Side-chain substitutions in a nanobody against the toxin Doc

The nanobody covered a surface of the toxin Doc, from a bacterium of the Terrabacteria group, formed largely by the last helix and the short strand that follows it. A neighbouring strand and the ends of other helices completed the patch, which mixed aromatic and aliphatic side chains with polar groups. All structures and outcomes described here were computed, by predicting each complex and evaluating its interface, and none was measured.

Target sequence: MIYYPDLDITLKIYRKVINETGGSYGIRDLGLLEAALARPRATFDGNDLYPTLFAKAAVLAESIAKNHPFIDGNKRMAVVLASIFLERNGYRCSAMQKEWVKFGVELAESKLDLNKIIQWFHLHCQPL

Starting nanobody: EVQLVESGGGLVQAGGSLRLSCVASGIIISTSMMAWYRQPPGNERDWVATIERSTTYYADSVKGRFTVSRDNAKNTLYLQMNSLEPEDTATYYCWDDRNKIWGQGTLVTVSS

Folding the sequences together gives this model.
């Protein structure tokens, strides 16, 4: 079974991210946050639109980074939440800090299509 | 009873080609995300390629040279490796994400 973070867990993670790394805590658009959390489970004609764990992680990261559901910390949350999603589903994610920062910026600037986001997670997350 | 078995590795000259096979038994791979990883001697395991349904993804270092595919009737995953370079020397492993299992690995050595 695939673990999916719910709103409550997501907000606990967000509180920790803001507390540890700075910025203003707040939700800018709850509807966009709920949509981002639901997107990995999206279906069409009864089939998953994002069938792999890595495609699911990618759309989660993309939605948060691009749609800015939080007041602050959208780049950080995009990377952190997608990484936790993969780690709760049997992967270990690691990268040098400069690589994490570069990825967050590229996501926010819309410089990565979905396949490139998927490739990034494949590169930095390996099966346990 | 459930296993993945790689084969097709060996010694090849730079510029050459090899085709690796990963035969699954006790499980059906047609609905799984399947991947190839490699571990160069003395180094960490690196991601090589992934296939899910008909969609494929490749590490930049192999893109254009390697092709992942599968034959669902034979329950077999393939990695076609062309234009091999000494840096491709590694033990190659297949991974089945649905069942969380690794193959035993097959050694590829590319000499200059």
């Amino acid at each position: 079974m695939i673990y999916y973070p719910d709103l409550d867990i997501t907000l606990k993670i967000y509180r920790k991210v803001i507390n540890e790394t700075g910025g203003s805590y707040g939700i800018r658009d709850l509807g966009l946050l709920e949509a981002a959390l639901a997107r990995p489970r999206a279906t069409f004609d009864g089939n998953d639109l994002y069938p792999t764990l890595f495609a699911k992680a990618a759309v989660l990261a993309e939605s948060i980074a691009k749609n800015h559901p939080f007041i602050d910390g959208n780049k950080r949350m995009a990377v952190v939440l997608a990484s936790i999603f993969l780690e709760r589903n049997g992967y270990r994610c690691s990268a040098m800090q400069k690589e994490w920062v570069k990825f967050g910026v590229e996501l926010a600037e819309s410089k990565l299509d979905l396949n490139k986001i998927i490739q990034w997670f494949h590169l930095h997350c390996q099966p346990l | 009873e459930v296993q993945l078995v790689e084969s097709g590795g060996g010694l090849v000259q730079a510029g050459g080609s090899l085709r690796l096979s990963c035969v699954a038994s006790g499980i059906i791979i047609s609905t799984s995300m399947m991947a190839w990883y490699r571990q160069p001697p003395g180094n960490e395991r690196d991601w090589v390629a992934t296939i899910e349904r008909s969609t494929t993804y490749y590490a930049d270092s192999v893109k254009g040279r390697f092709t992942v595919s599968r034959d669902n009737a034979k329950n077999t995953l393939y990695l076609q490796m062309n234009s091999l370079e000494p840096e491709d020397t590694a033990t190659y492993y297949c991974w089945d994400d649905r069942n969380k299992i690794w193959g035993q690995g097959t050694l590829v050595t590319v000499s200059s």

Residues are numbered sequentially along each chain, not by an antibody scheme. In the starting model, the binder's Trp47, Thr50, Tyr57 and Tyr58 lay along the target helix that runs through Asn115, Ile118, Gln119 and His122. Its CDR3 loop met target Asn89, Tyr91 and Pro127, while CDR1 and part of CDR2 reached the region around target Thr52. This design was the first running best.

In trial 1, D97S was predicted to bind far more weakly. The binder's Asp97, in CDR3, had hydrogen-bonded to target Tyr91 and rested against it, and with serine no reliable complex emerged. A short, neutral hydroxyl probably could not replace the carboxylate as a partner for the tyrosine.

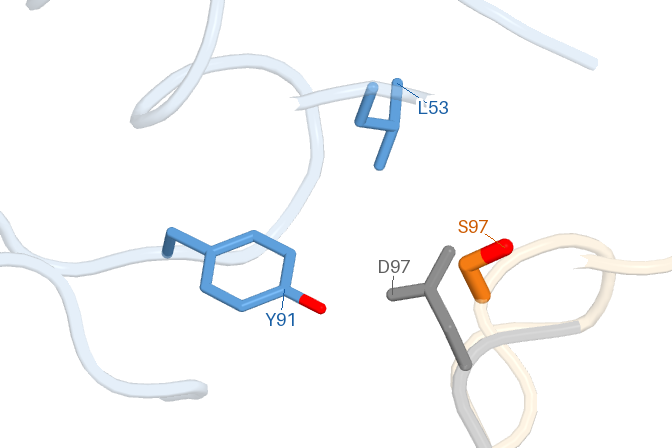
D97S is shown near Leu53 and Tyr91, with the old side chain in gray, the new one in orange and target residues in blue. In every panel, a dashed line is a polar contact in that particular model; the text counts only contacts that most of the models share.

Trial 2, Y58W, was favored by the calculation and became the running best. This CDR2 position bonded to target Gln119 through its own backbone, both before and after the substitution. The contacts therefore did not explain the advantage of the larger ring.

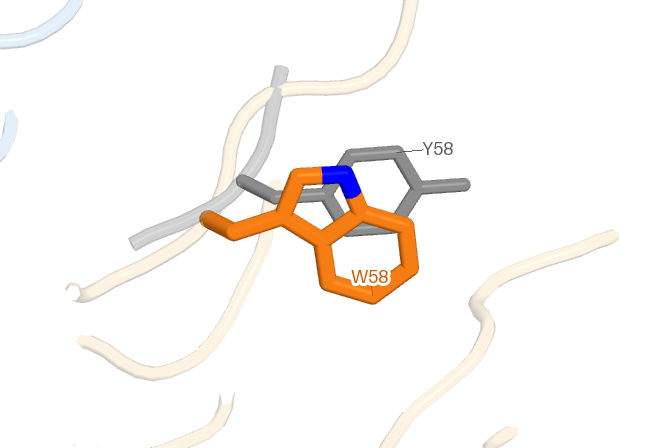
Y58W is shown, with no target residue near enough to be drawn.

With I29L, in trial 3, the modelled interaction was essentially unchanged, and the substitution was not kept. Neither isomer at this CDR1 position touched the target consistently. The binder's Trp47 gained a contact with target Leu123, without evident benefit.

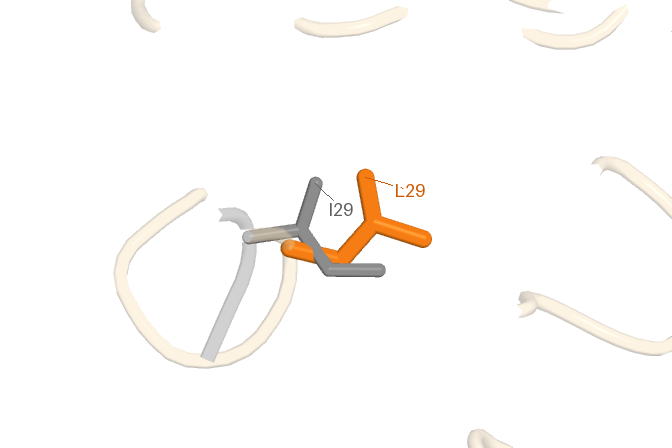
I29L is shown, with no target residue in range.

Trial 4 combined E52L+Y57T+W95M and was far inferior by the score. In the running best, the binder's Glu52 hydrogen-bonded to target Thr52, Tyr57 bonded to Asn115 while lying against Ile118 and His122, and Trp95 bonded to Tyr91 while resting on Pro127. The variant could not be placed with confidence. It had given up polar groups and aromatic rings in separate parts of the interface, so no single substitution could be blamed.

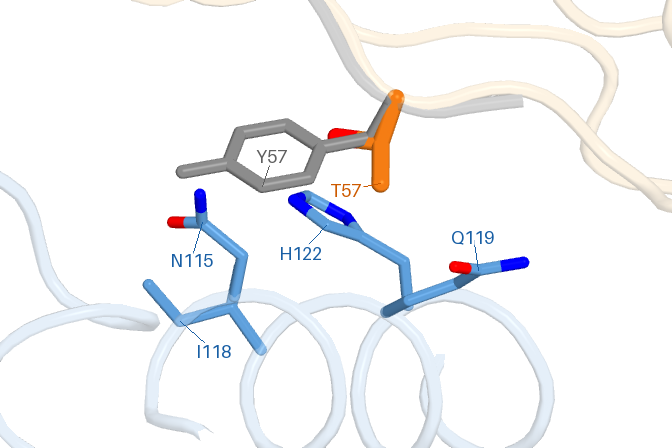
Y57T is shown with target Asn115, Ile118, Gln119 and His122, the variant overlaid on the earlier pose.

In trial 5, E52A+R53G+W58Y strengthened the modelled interaction, and all three were carried forward. The binder's Ala52 only grazed target Thr52, to which the glutamate had bonded, and Gly53 lost the arginine's marginal contact with Pro51. The restored Tyr58 kept the backbone bond to Gln119. Removing two long, charged side chains may have let CDR2 settle more easily, although their separate contributions were not resolved.

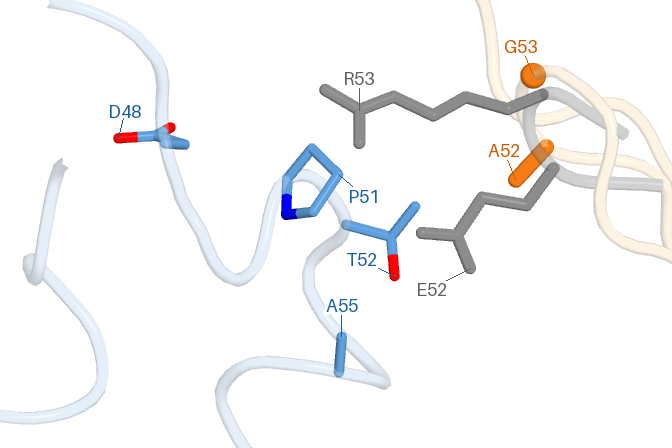
E52A and R53G are shown with target Asp48, Pro51, Thr52 and Ala55.

Trial 6, Y57M+W95F+D97F, was strongly disfavored and gave no dependable binding mode. The new side chains were all hydrophobic, and lacked the groups with which the binder's Tyr57 had bonded to target Asn115, and Trp95 and Asp97 to target Tyr91. Nonpolar bulk apparently did not compensate for these combined losses.

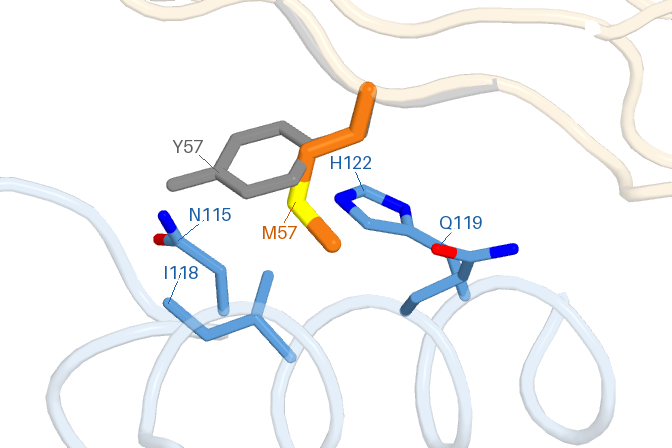
Y57M is shown with target Asn115, Ile118, Gln119 and His122, superimposed on the earlier pose.

Y57R, tested alone in trial 7, was expected to hurt binding severely. The tyrosine had bonded to target Asn115 and covered both it and Ile118, whereas the arginine variant found no convincing position. Arginine can donate hydrogen bonds, but its flexible, charged chain was probably a poor substitute for a ring against isoleucine.

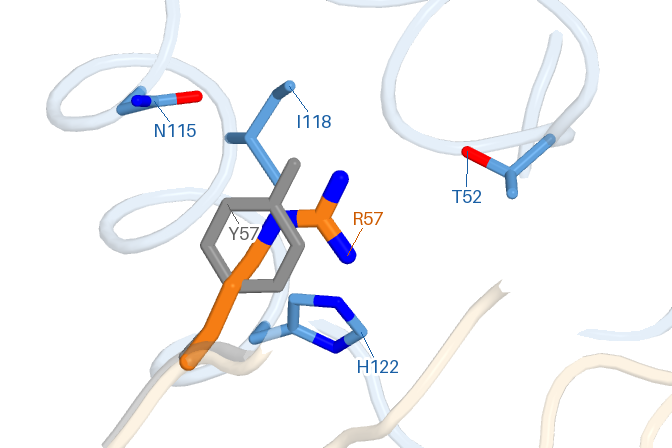
Y57R is shown with target Thr52, Asn115, Ile118 and His122, the variant placed on the earlier pose.

In trial 8, K100W made the modelled interaction much weaker. The binder's Lys100, in CDR3, had hydrogen-bonded to the backbone of target Asn89, and with tryptophan the docking became uncertain. A slender side chain ending in an amine can reach a backbone carbonyl in a way that a rigid indole presumably could not.

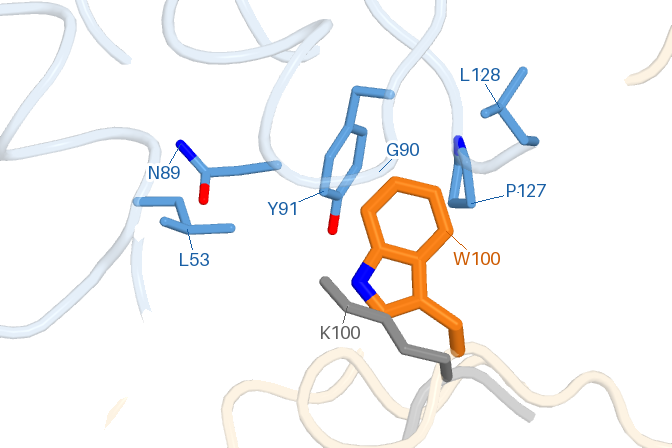
K100W is overlaid on the earlier pose with target Leu53, Asn89, Gly90, Tyr91, Pro127 and Leu128.

Trial 9, Y57W+W95L+K100Q, was predicted to bind far more weakly, and no reliable complex formed. It altered the binder's links to target Asn115, Tyr91 and Asn89 together. Leucine has no side-chain hydrogen-bond donor, and glutamine lacks the reach and charge of lysine, but this result could not separate the three effects.

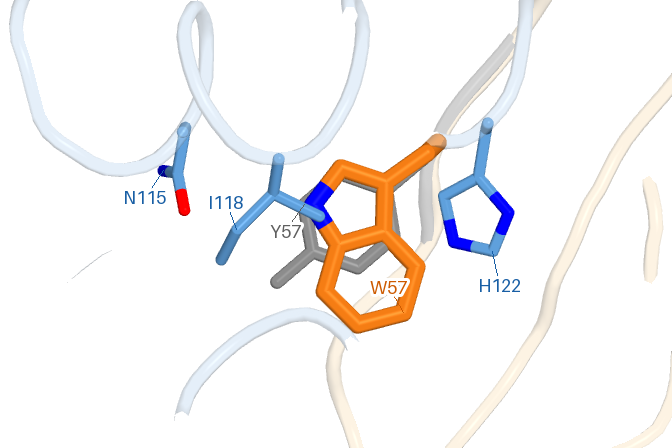
Y57W is shown with target Asn115, Ile118 and His122, the variant superimposed on the earlier pose.

Trial 10 applied D97S to the newer running best, and the calculation again disfavored it heavily. Without the aspartate's bond to target Tyr91, the binder had no trustworthy placement. The shortened CDR2 side chains had evidently not relieved its dependence on this CDR3 residue.

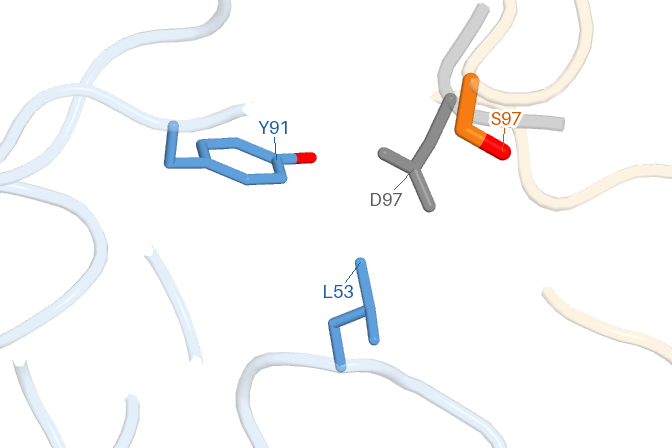
D97S is shown beside target Leu53 and Tyr91.

Y58R, in trial 11, was about level by the score and was not adopted. The binder's backbone bond to target Gln119 survived. The same arginine that had been so costly at position 57 was tolerated one residue along, plausibly because the contact here did not use the side chain.

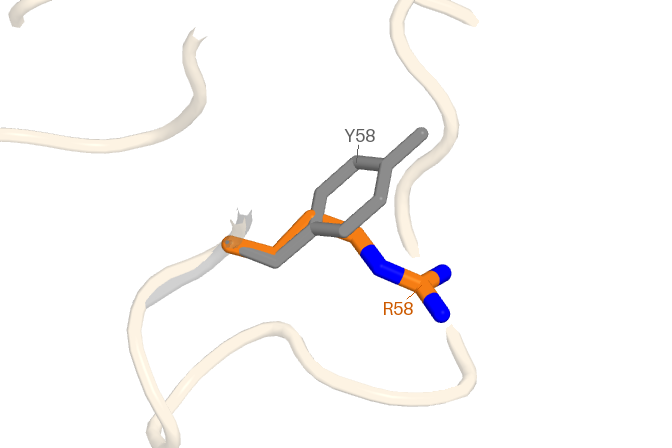
Y58R is shown, with no target residue close enough to appear.

In trial 12, I29L+A52G+D97S was far inferior by the score and yielded no credible complex. The binder's Ile29 had made no consistent contact, and Ala52 only a faint one with target Thr52. Loss of the Asp97 bond to target Tyr91 was the likeliest cause, since D97S alone had done the same and I29L alone had been neutral.

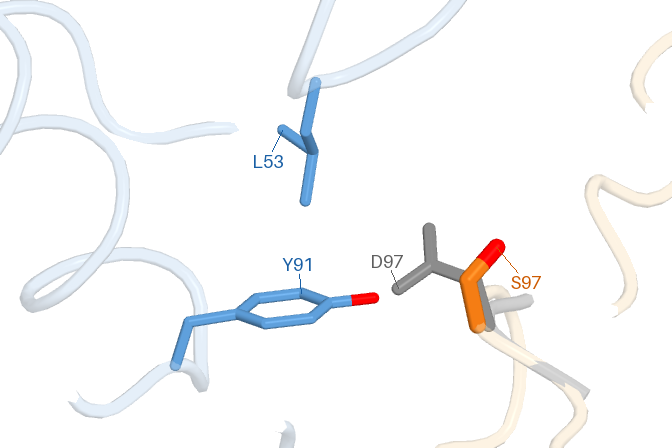
D97S is shown with target Leu53 and Tyr91, the variant overlaid on the earlier pose.

Trial 13 isolated W95L, which greatly weakened the modelled interaction. Leucine still rested on target Pro127 but could not reproduce the indole's hydrogen bond to Tyr91. The binder also appeared to shift: Met33 left target Phe54 and His122, and Arg45 lost its backbone bond to Gln126, while CDR2 gained contacts with Pro51 and Thr52. Trp95 thus seemed to help position the whole binder.

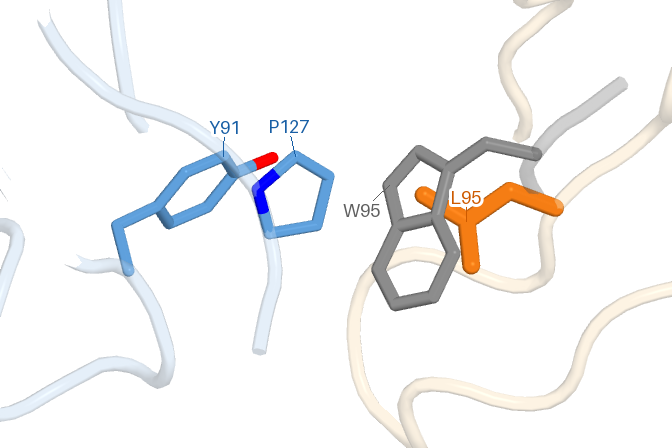
W95L is shown beside target Tyr91 and Pro127.

In trial 14, Y58I was predicted to bind more weakly. The backbone bond to target Gln119 persisted, but the binder's Met33 no longer touched target His122. The side chain at position 58 therefore seemed to matter indirectly, perhaps because a branched residue altered how the binder sat on the helix.

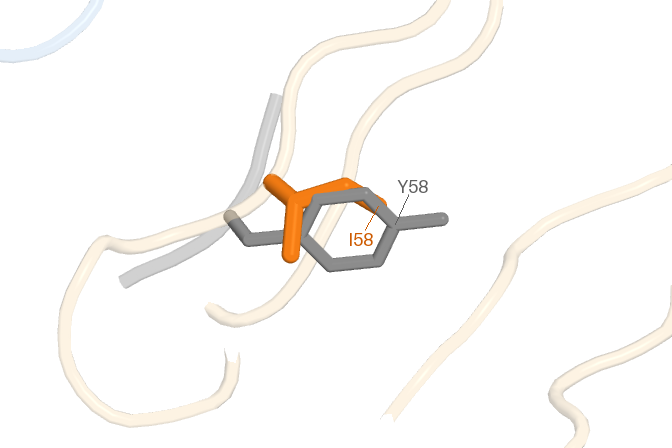
Y58I is shown, with no target residue near enough to include.

Y57N, in trial 15, was strongly disfavored, leaving the binder without a well-defined placement. Asparagine retained hydrogen-bonding groups but lacked the length and flat face with which tyrosine had covered target Asn115 and Ile118. As with arginine, polarity alone appeared insufficient.

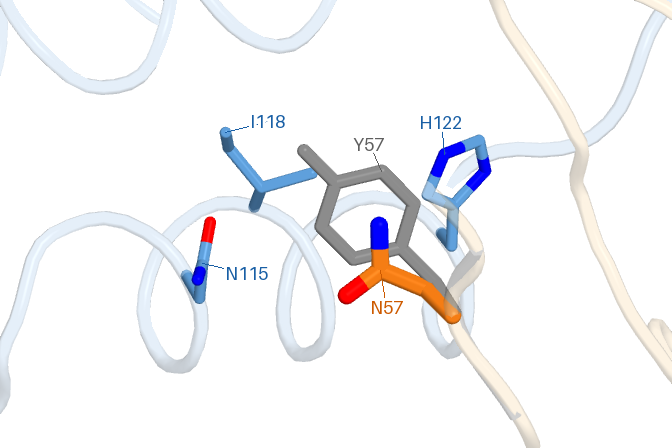
Y57N is superimposed on the earlier pose with target Asn115, Ile118 and His122.

In trial 16, Y57W was predicted to bind more tightly and became the running best. Tryptophan kept the packing against target Asn115 and Ile118, extended it to Gln119, and hydrogen-bonded to the backbone of Asn115. The indole probably suited this helix because it offered a broader aromatic face together with a donor. The loss in trial 9 was therefore attributable to the accompanying substitutions, of which W95L was damaging even alone.

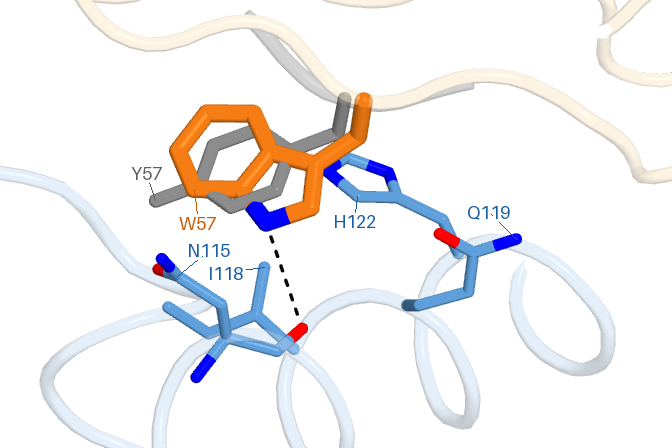
Y57W is shown with target Asn115, Ile118, Gln119 and His122.

Trial 17, W57V+D97K+K100G, was expected to hurt badly and produced no reliable complex. Valine removed the binder's ring from the target helix, lysine reversed the charge beside target Tyr91, and glycine deleted the side chain that had reached target Asn89. Any of these could have contributed.

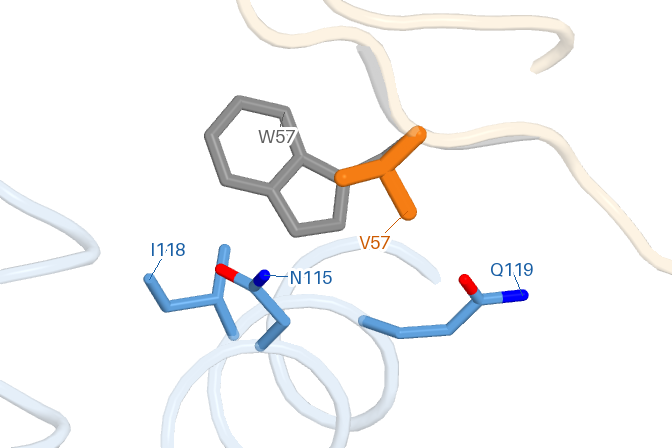
W57V is shown with target Asn115, Ile118 and Gln119, the variant placed on the earlier pose.

With A52L+T55G+A59W, in trial 18, the modelled interaction became much weaker. All three CDR2 positions had made only slight contact before. Now Leu52 met target Pro51, Gly55 lost touch with Asn115, and Trp59 lay against Gln119 and Leu123. The binder's Trp57 also reached Pro51 and Thr52, and its Asp60 formed a salt bridge with target Lys116. However, Met33 lost target Phe54 and His122, and Trp47 lost Gln119. The added bulk may have tilted the binder, trading central packing for less useful contacts at the edge.

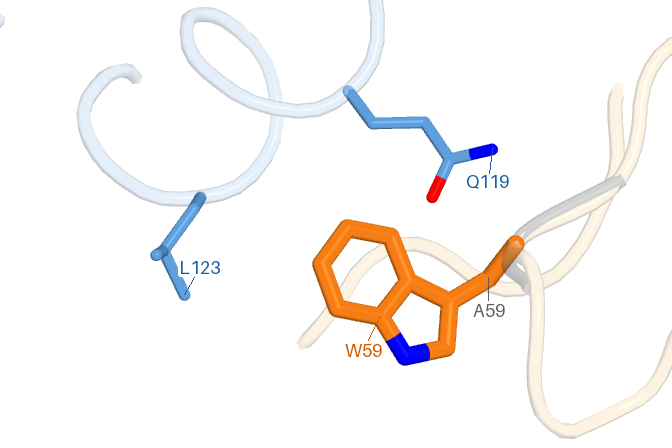
A59W is shown with target Gln119 and Leu123, the old binder overlaid on the new pose.

In trial 19, T55S+A59E+W95L was far inferior by the score, and its binding mode was uncertain. The binder's Thr55 and Ala59 had only brushed target Asn115 and Gln119, whereas Trp95 had engaged Tyr91 and Pro127. W95L could account for much of the loss, though it had retained a defined complex when tested alone.

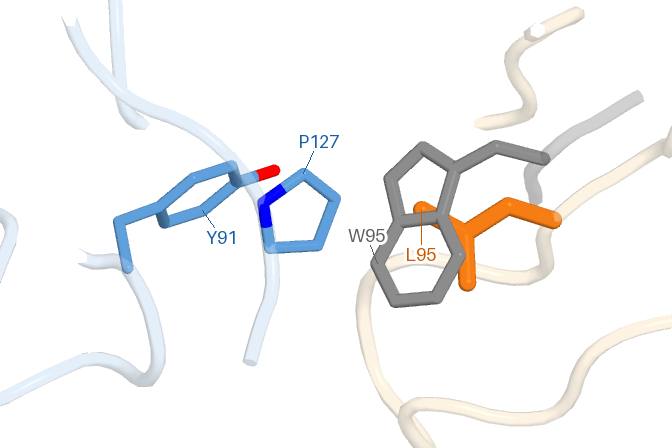
W95L is shown with target Tyr91 and Pro127.

The best design overall came from trial 16 and differed from the start by E52A+R53G+Y57W. It was predicted to bind far more tightly than the starting nanobody, through a confidently modelled interface.

Final nanobody: EVQLVESGGGLVQAGGSLRLSCVASGIIISTSMMAWYRQPPGNERDWVATIAGSTTWYADSVKGRFTVSRDNAKNTLYLQMNSLEPEDTATYYCWDDRNKIWGQGTLVTVSS

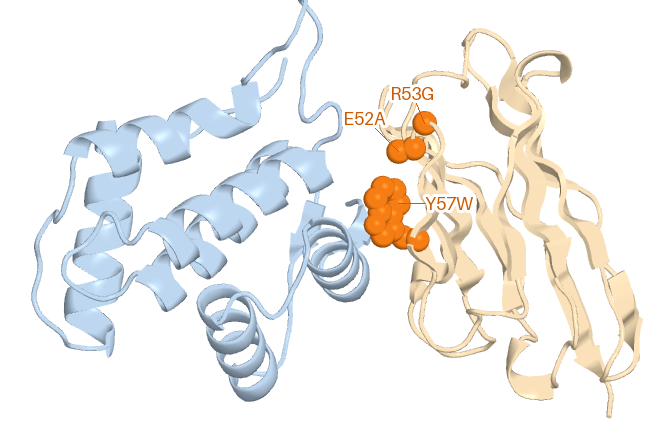
The final complex is shown with the target in pale blue, the binder in pale orange and the side chains that differ from the start as orange spheres.

Taken together, the predictions favored a binder that held both the last helix of Doc and the region around its Tyr91. On the helix, binder position 57 needed a large aromatic side chain with a hydrogen-bond donor, with tryptophan preferred to tyrosine and both to arginine or asparagine. In CDR3, the calculation favored Trp95 and Asp97 as partners for target Tyr91, and Lys100 for the backbone of Asn89. Binder Met33, Trp47 and Thr50 packed around target His122, Tyr37 and Trp102 joined Trp95 on Pro127, and Arg45 bonded through its backbone to Gln126, although apart from Trp95 these residues were never varied. Position 58 accepted tyrosine, tryptophan or arginine more readily than isoleucine, and small residues at positions 52 and 53 were favored as a pair. The changes to avoid were those that removed the CDR3 hydrogen bonds, stripped the ring from position 57, or gained peripheral contacts while drawing Met33 away from the target's Phe54 and His122.